Mutational series of a minibinder against a DjlA N-terminal domain-containing protein

The target is the co-chaperone DjlA N-terminal domain-containing protein from Gammaproteobacteria.

Target sequence: MLALLRSLFREVMSGNNGSGAAETAAVQLATASLLCEVSRADNHYDAREEKAKIHLLNHLLEIDDAAARALLAQARHKSENAISLFDFTNKLRALEQAERFELIKAMWQVAYADGHLDPQEEAVIRQVADLIYLDHPEFIRAKLAVVQTA

Starting binder sequence: SEERERKLREIRRAFRAFERAYALVVGADDELRDPNDPEYEVEISAGGGELKAVMRARSKRLLLLIIGFFLLLRRRYPGIPIEMTIRRIKN

Predicted structure:
């Protein structure tokens, strides 16, 4: 159940700055944008990766298919125009370690959607894990959770 | 100005291109590094902070690569403020 991630995002949104709806949207868009960064890493379109992104957003954010597709359209544009991965990871400072693990796991799920791991996709996931300060054992544990479950 | 905005767009593309190439080099360098080596967080900013890129370097070789990129940008765009900060990460 991914309702915990949704509620944690809401707790982050109710922080001292009082801009809850805007922060929720920014975190959701950053999350979706990072999934797009993975699928763009090898300049190869794959319908299985696209389906995986919709499914993961549906579960991570508890939004329906239409909302997930709309979010991905925005995220795709953001990913294409981004300066660096930091544009997205900077929006995710409030995530707890468990949430960071789930994000990295989701990125692995996109990369492994066709049963194959491309070095460029893995490199992107490693960079994101570095920028959000998820340590290497957890990065590997997330990878194994995806590869061994598939 | 129009010239300044053009240069910033070029720097943006350079940041993206370098980041992609760097990601592949990180994977290769990881095979060679000692896990006890010092790590660094490097920020390069351009245009007074309008553009920012942040990378982690897990070896001195990677740090030198980022510094080389920084110096190349400063040489190529002398009219644009380009700054770098390096922070050693405690391991």
């Amino acid at each position: 159940m991914l309702a915990l991630l949704r509620s944690l995002f809401r707790e982050v949104m109710s922080g001292n700055n009082g801009s809850g709806a805007a922060e929720t949207a920014a975190v959701q868009l950053a999350t979706a944008s990072l999934l797009c960064e993975v699928s763009r890493a090898d300049n190869h379109y794959d319908a299985r990766e696209e389906k995986a992104k919709i499914h993961l957003l549906n579960h991570l954010l508890e939004i329906d298919d239409a909302a997930a597709r709309a979010l991905l359209a925005q995220a795709r544009h953001k990913s294409e125009n981004a300066i660096s991965l930091f544009d997205f990871t900077n929006k995710l400072r409030a995530l707890e370690q468990a949430e960071r693990f789930e994000l990295i796991k989701a990125m692995w799920q996109v990369a492994y959607a066709d049963g194959h791991l491309d070095p460029q996709e893995e490199a992107v996931i490693r960079q994101v894990a570095d920028l959000i300060y998820l340590d290497h054992p957890e990065f590997i544990r997330a990878k194994l959770a995806v590869v061994q479950t598939a | 100005s129009e010239e300044r905005e053009r240069k910033l767009r070029e720097i943006r593309r350079a940041f993206r291109a370098f980041e992609r190439a760097y990601a592949l080099v990180v994977g290769a360098d990881d095979e060679l590094r000692d896990p006890n080596d010092p790590e660094y967080e490097v920020e390069i900013s351009a245009g007074g902070g309008e553009l920012k890129a942040v990378m982690r370097a897990r070896s001195k070789r990677l740090l030198l690569l980022i510094i080389g990129f920084f110096l190349l940008l400063r040489r190529r765009y002398p009219g644009i403020p380009i700054e770098m900060t390096i922070r050693r990460i405690k391991n």

All structures and binding outcomes described here come from computational prediction, not from measurement.

Variant 1 combines A53Q and R56K and is predicted to bind much more weakly than the starting design, which remains the running best. Both positions lie on the binder's second strand, where A53 only grazes target S84, while R56 hydrogen-bonds to the backbone of target D130 and rests against D130 and Y133. The variant cannot be placed reliably on the target. Lysine keeps the charge but lacks arginine's flat guanidinium group, which may matter here, although this pairing does not separate the two mutations.

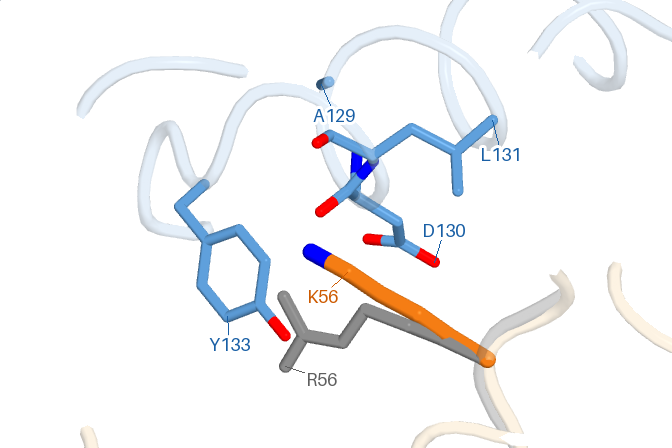
R56K is overlaid on the earlier design's pose, with the old side chain gray, the new one orange and target A129, D130, L131 and Y133 blue. Dashes in these pictures mark polar contacts in a single prediction; the description keeps to bonds found in a majority of the models.

Variant 2, with E41R and E50M, is predicted to bind more weakly and is set aside. In the running best, E41 on the binder's first strand hydrogen-bonds to target Y133, and E50 on the second strand hardly reaches target I83. The variant's binding geometry is uncertain. Disruption of the tyrosine bond is a plausible cause, but E50M may also contribute.

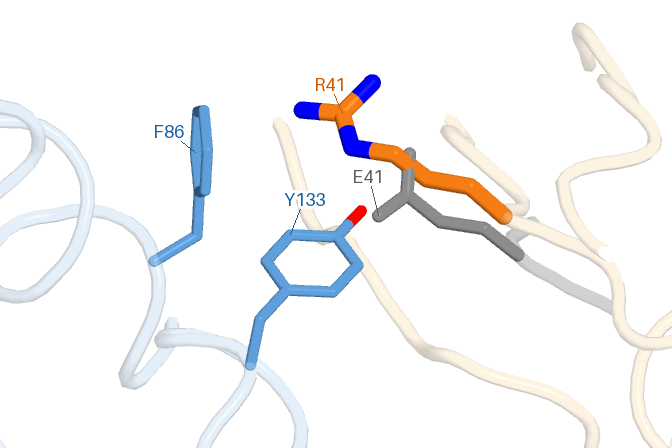
E41R is shown with target F86 and Y133.

Variant 3 carries G27L alone and is predicted to bind much more tightly, becoming the running best. G27, in the binder's first helix, makes only marginal contact with target R126, whereas leucine packs against E122, A123 and R126 on a target helix. The added side chain probably fills vacant space, and leucine also favors a helix more than glycine does. Elsewhere, binder Y22 gains contact with target Q127, and binder R58 comes near the like-charged target R126.

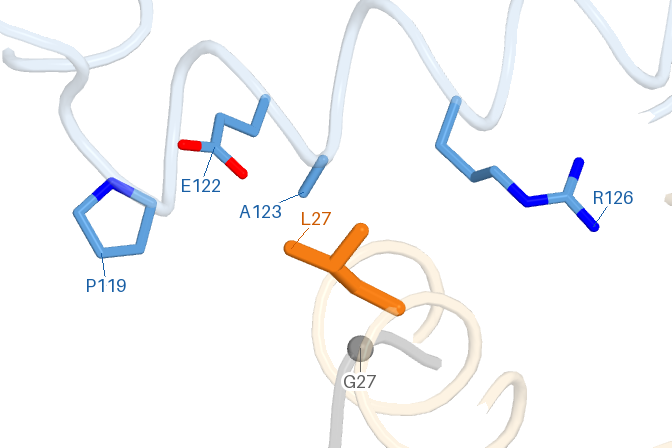
G27L is shown with target P119, E122, A123 and R126.

In variant 4, R12D is predicted to be severely damaging and is not kept. R12, in the binder's first helix, hydrogen-bonds to the backbone of target E80, N81 and A82 and lies against N81 and I83. No dependable complex emerges with aspartate. Its short, acidic side chain cannot donate hydrogen bonds to backbone carbonyls, which likely explains the loss.

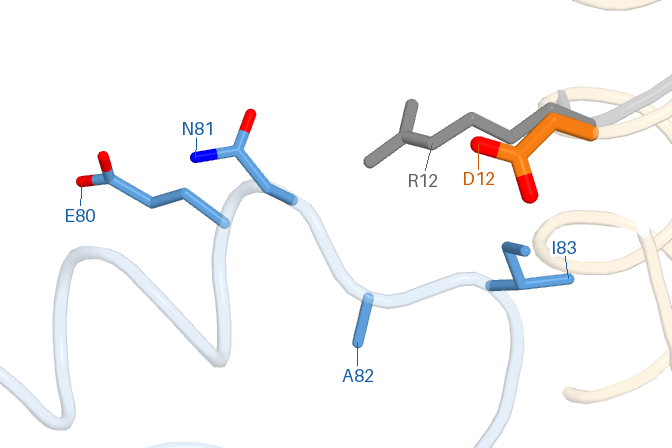
R12D is overlaid on the earlier design's pose beside target E80, N81, A82 and I83.

Variant 5 pairs R12K with I89V and is predicted to bind more tightly, so both mutations join G27L in the running best. Binder K12 retains the hydrogen bond to the target N81 backbone and the packing on I83, but gives up arginine's other contacts. On the binder's third strand, V89 sits against target Y133 as isoleucine did. Arginine's wider network thus appears dispensable, but the contacts do not explain the gain, and neither mutation can be credited alone.

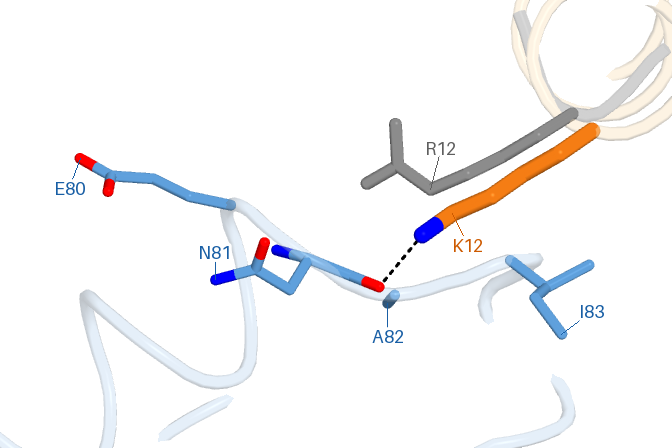
R12K is shown with target E80, N81, A82 and I83.

Variant 6 introduces R16E and is predicted to bind far more weakly, leaving the running best unchanged. From the binder's first helix, R16 forms a salt bridge with target E37, hydrogen-bonds to the backbone of target S79 and A82, and packs against A82 and I83. The variant has no reliable bound arrangement. Reversing the charge presumably turns attraction to E37 into repulsion while also removing the hydrogen-bond donors.

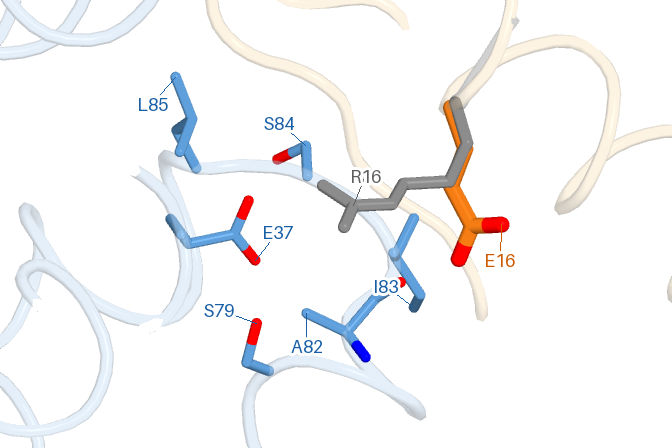
R16E is overlaid on the earlier design's pose beside target E37, S79 and A82 to L85.

In variant 7, M55L is predicted to be tolerated, with binding about the same, and is not adopted. M55 on the binder's second strand only brushes target L131, and leucine is similarly peripheral to target Q127 and L131. Binder Y22 loses its packing on Q127 at no evident cost. Neither side chain at position 55 seems to engage the target enough to matter much.

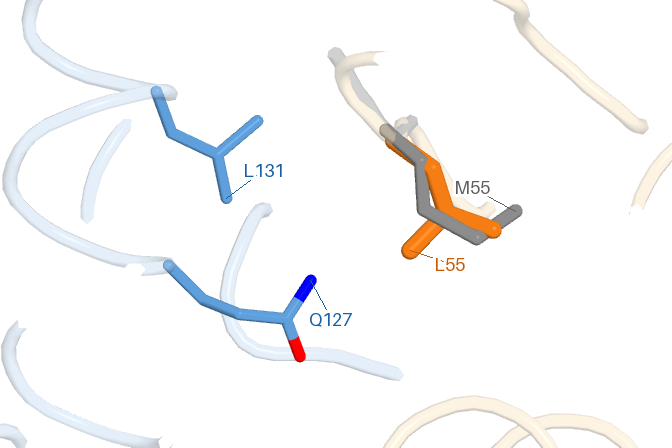
M55L is shown with target Q127 and L131.

Variant 8, carrying D30E and A53Q, is predicted to bind about as tightly as the running best, which stays in place. Either acid at position 30 of the binder's first helix forms a salt bridge with target R126, and binder Q53 packs against target S84, which alanine scarcely reached. The tolerance of A53Q here points to R56K as the likelier problem in variant 1, although the backgrounds differ.

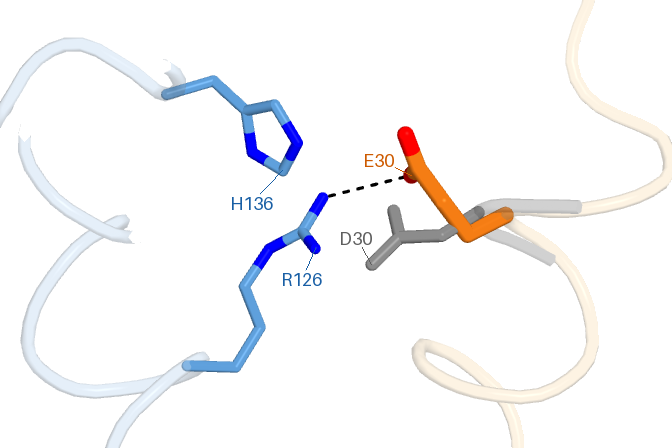
D30E is shown with target R126 and H136.

In variant 9, the combination of A53M and M55L is predicted to be advantageous, and both mutations enter the running best. Binder M53 makes fuller contact with target S84 than alanine did, while L55 stays at the fringe of target Q127 and L131. Because M55L alone was neutral, the gain probably comes from A53M, by itself or in concert with L55. Glutamine also reached S84 without evident benefit, so methionine's flexible, nonpolar character may count for more than length alone.

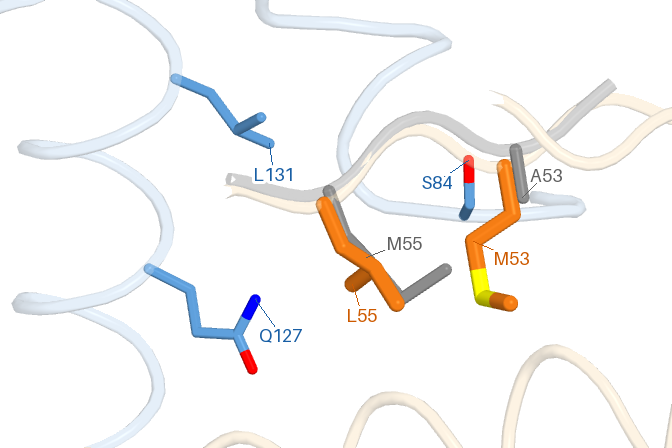
A53M and M55L are shown with target S84, Q127 and L131.

Variant 10 contains E19I and L51I and is predicted to bind much more weakly, so neither is retained. E19, in the binder's first helix, lies against target S84 and L85 and hydrogen-bonds to the L85 backbone, while L51 on the second strand contacts target I83. The variant's placement is unresolved. An isoleucine side chain cannot make the glutamate's hydrogen bond, and its different branching may fit poorly at position 51, so either mutation could be responsible.

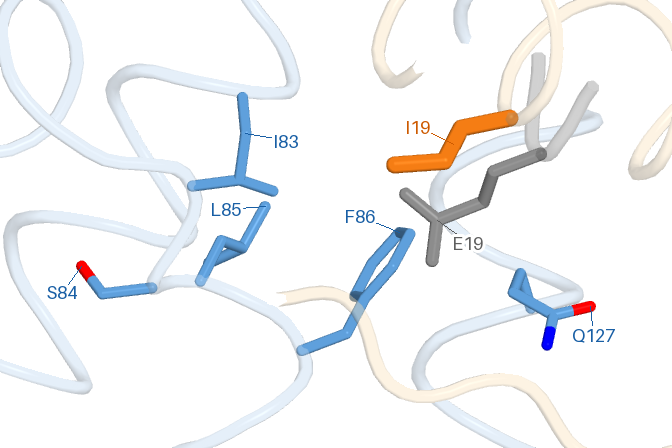
E19I is shown with target I83, S84, L85, F86 and Q127.

For variant 11, R20Y is predicted to be tolerated but brings no gain, and the running best keeps arginine. R20, in the binder's first helix, hydrogen-bonds to the backbone of target A41. Tyrosine instead hydrogen-bonds to target E37 and R40 and packs against target V124. The two sets of contacts appear to be of similar value.

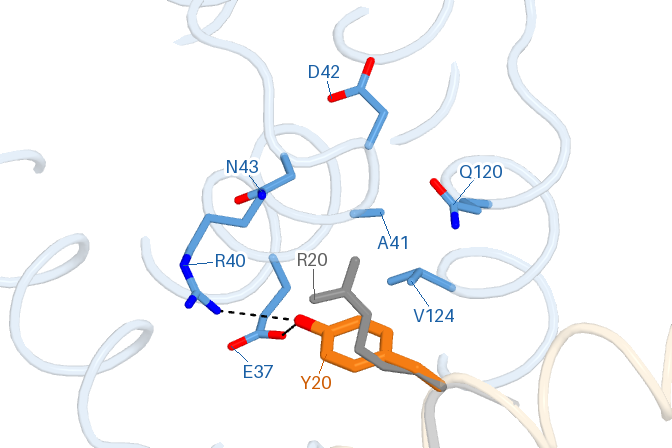
R20Y is shown with target residues including E37, R40, A41 and V124.

Variant 12 combines A23H with R56K and is predicted to bind far more weakly; it is discarded. A23, in the binder's first helix, fits against target A123 and Q127, and binder R56 engages target D130 and Y133. No trustworthy complex is obtained. Histidine may be too bulky for the alanine's site, and R56K now features in two heavily weakened variants, but neither mutation is tested alone.

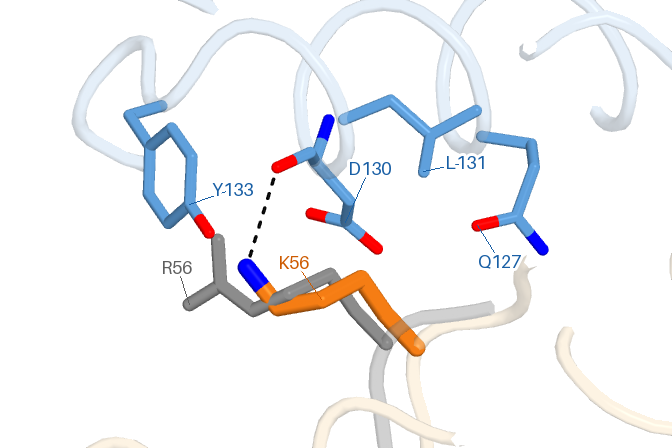
R56K is shown with target Q127, D130, L131 and Y133.

In variant 13, E41Y is predicted to be damaging and is not carried forward. The hydrogen bond from binder E41 to target Y133 disappears, and the new tyrosine merely skims target F86 and Y133. On the binder's third strand, R87 also loses its hydrogen bond to Y133, and V89 its packing there. The glutamate may therefore help organize several contacts around this target tyrosine, a reading consistent with variant 2.

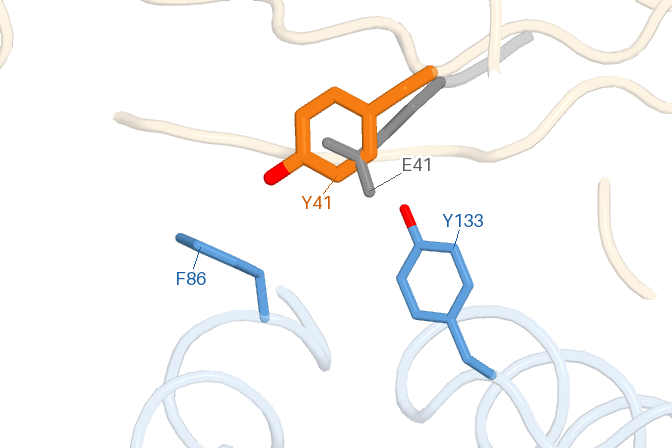
E41Y is shown with target F86 and Y133.

Variant 14, with K12F and L24M, is predicted to bind more weakly and does not replace the running best. Binder F12 lies against target N81, A82 and I83 but lacks lysine's hydrogen bond to the N81 backbone. Further along the same binder helix, M24 contacts target P119, Q120 and A123, just as leucine did. A preference for a positively charged hydrogen-bond donor at position 12 would fit both this result and R12D, though an effect of L24M cannot be excluded.

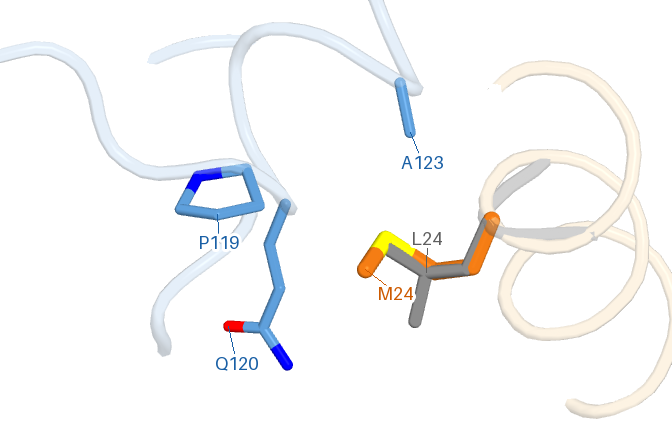
L24M is shown with target P119, Q120 and A123.

In variant 15, M53N and V54R together are predicted to be strongly damaging, and both are dropped. These second-strand binder positions keep their partners, with N53 against target S84 and R54 against target F86 and L131, so the contacts alone do not explain the result. Placing a charged arginine on that hydrophobic patch is probably costly, and asparagine may also forfeit the benefit associated with methionine.

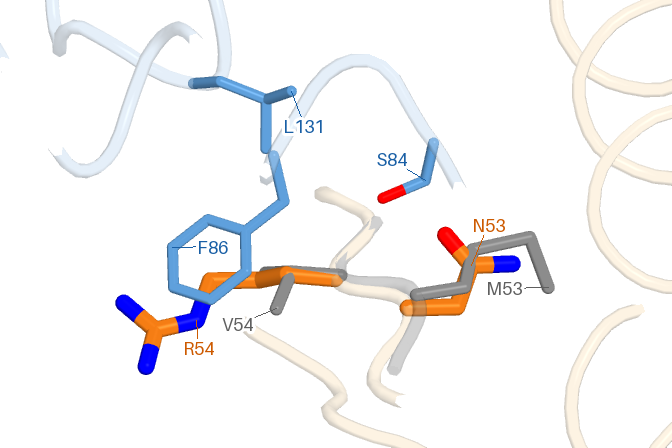
M53N and V54R are shown with target S84, F86 and L131.

Variant 16 makes the single mutation E19D and is predicted to bind much more weakly, so glutamate stays. Binder D19 still contacts target S84 and hydrogen-bonds to the L85 backbone, and it adds a hydrogen bond to target Q127, but it no longer packs against L85. Binder R16 also loses its packing on target A82 and I83, and binder K52 its backbone hydrogen bond to S84. The shorter side chain may preserve its own bond only by shifting the neighboring interface.

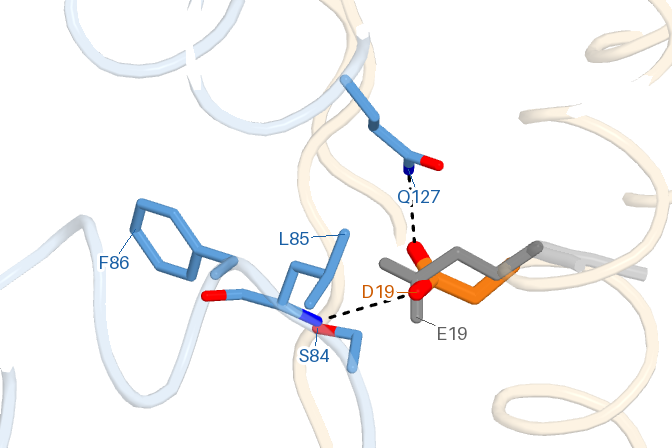
E19D is shown with target S84, L85, F86 and Q127.

The best design overall is variant 9, which carries R12K, G27L, A53M, M55L and I89V and is predicted to bind much more tightly than the starting design, with a confidently modelled interface.

Final binder sequence: SEERERKLREIKRAFRAFERAYALVVLADDELRDPNDPEYEVEISAGGGELKMVLRARSKRLLLLIIGFFLLLRRRYPGIPIEMTIRRVKN

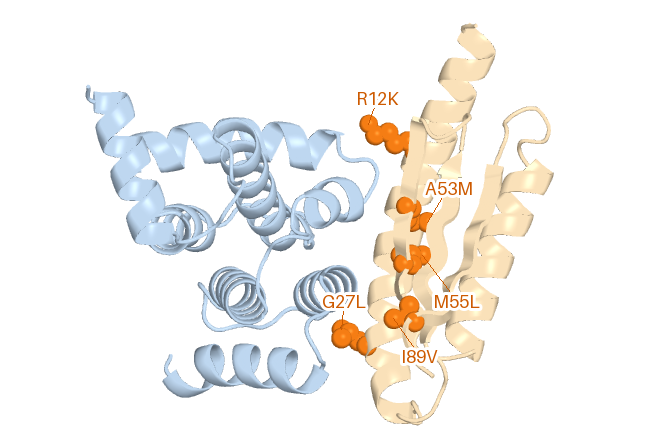
The whole final complex is shown with the target pale blue, the binder pale orange and the side chains that differ from the start as orange spheres.

The predictions favor a binder that meets this target with one helix and the adjoining strands. Toward target E37 and the stretch from N81 to L85, the binder helix does best with a positively charged hydrogen-bond donor at position 12, arginine at 16 and the full length of glutamate at 19. Toward the target helix spanning P119 to Q127, leucine at binder position 27 gives the clearest predicted gain from a single mutation, alongside the retained A23 and L24. Binder position 20 accepts arginine or tyrosine, and position 30 appears to accept either acid.

On the binder strands, the predictions favor methionine at 53 against target S84, a small hydrophobic residue at 54 against target F86 and L131, and E41 and R56 around target Y133 and D130. They argue against acids at binder positions 12 and 16, a shorter acid at 19 and tyrosine at 41. With less certainty, because the evidence comes from paired mutations, they also disfavor phenylalanine at 12, isoleucine at 19, added bulk at 23, arginine at 41 or 54, and lysine at 56.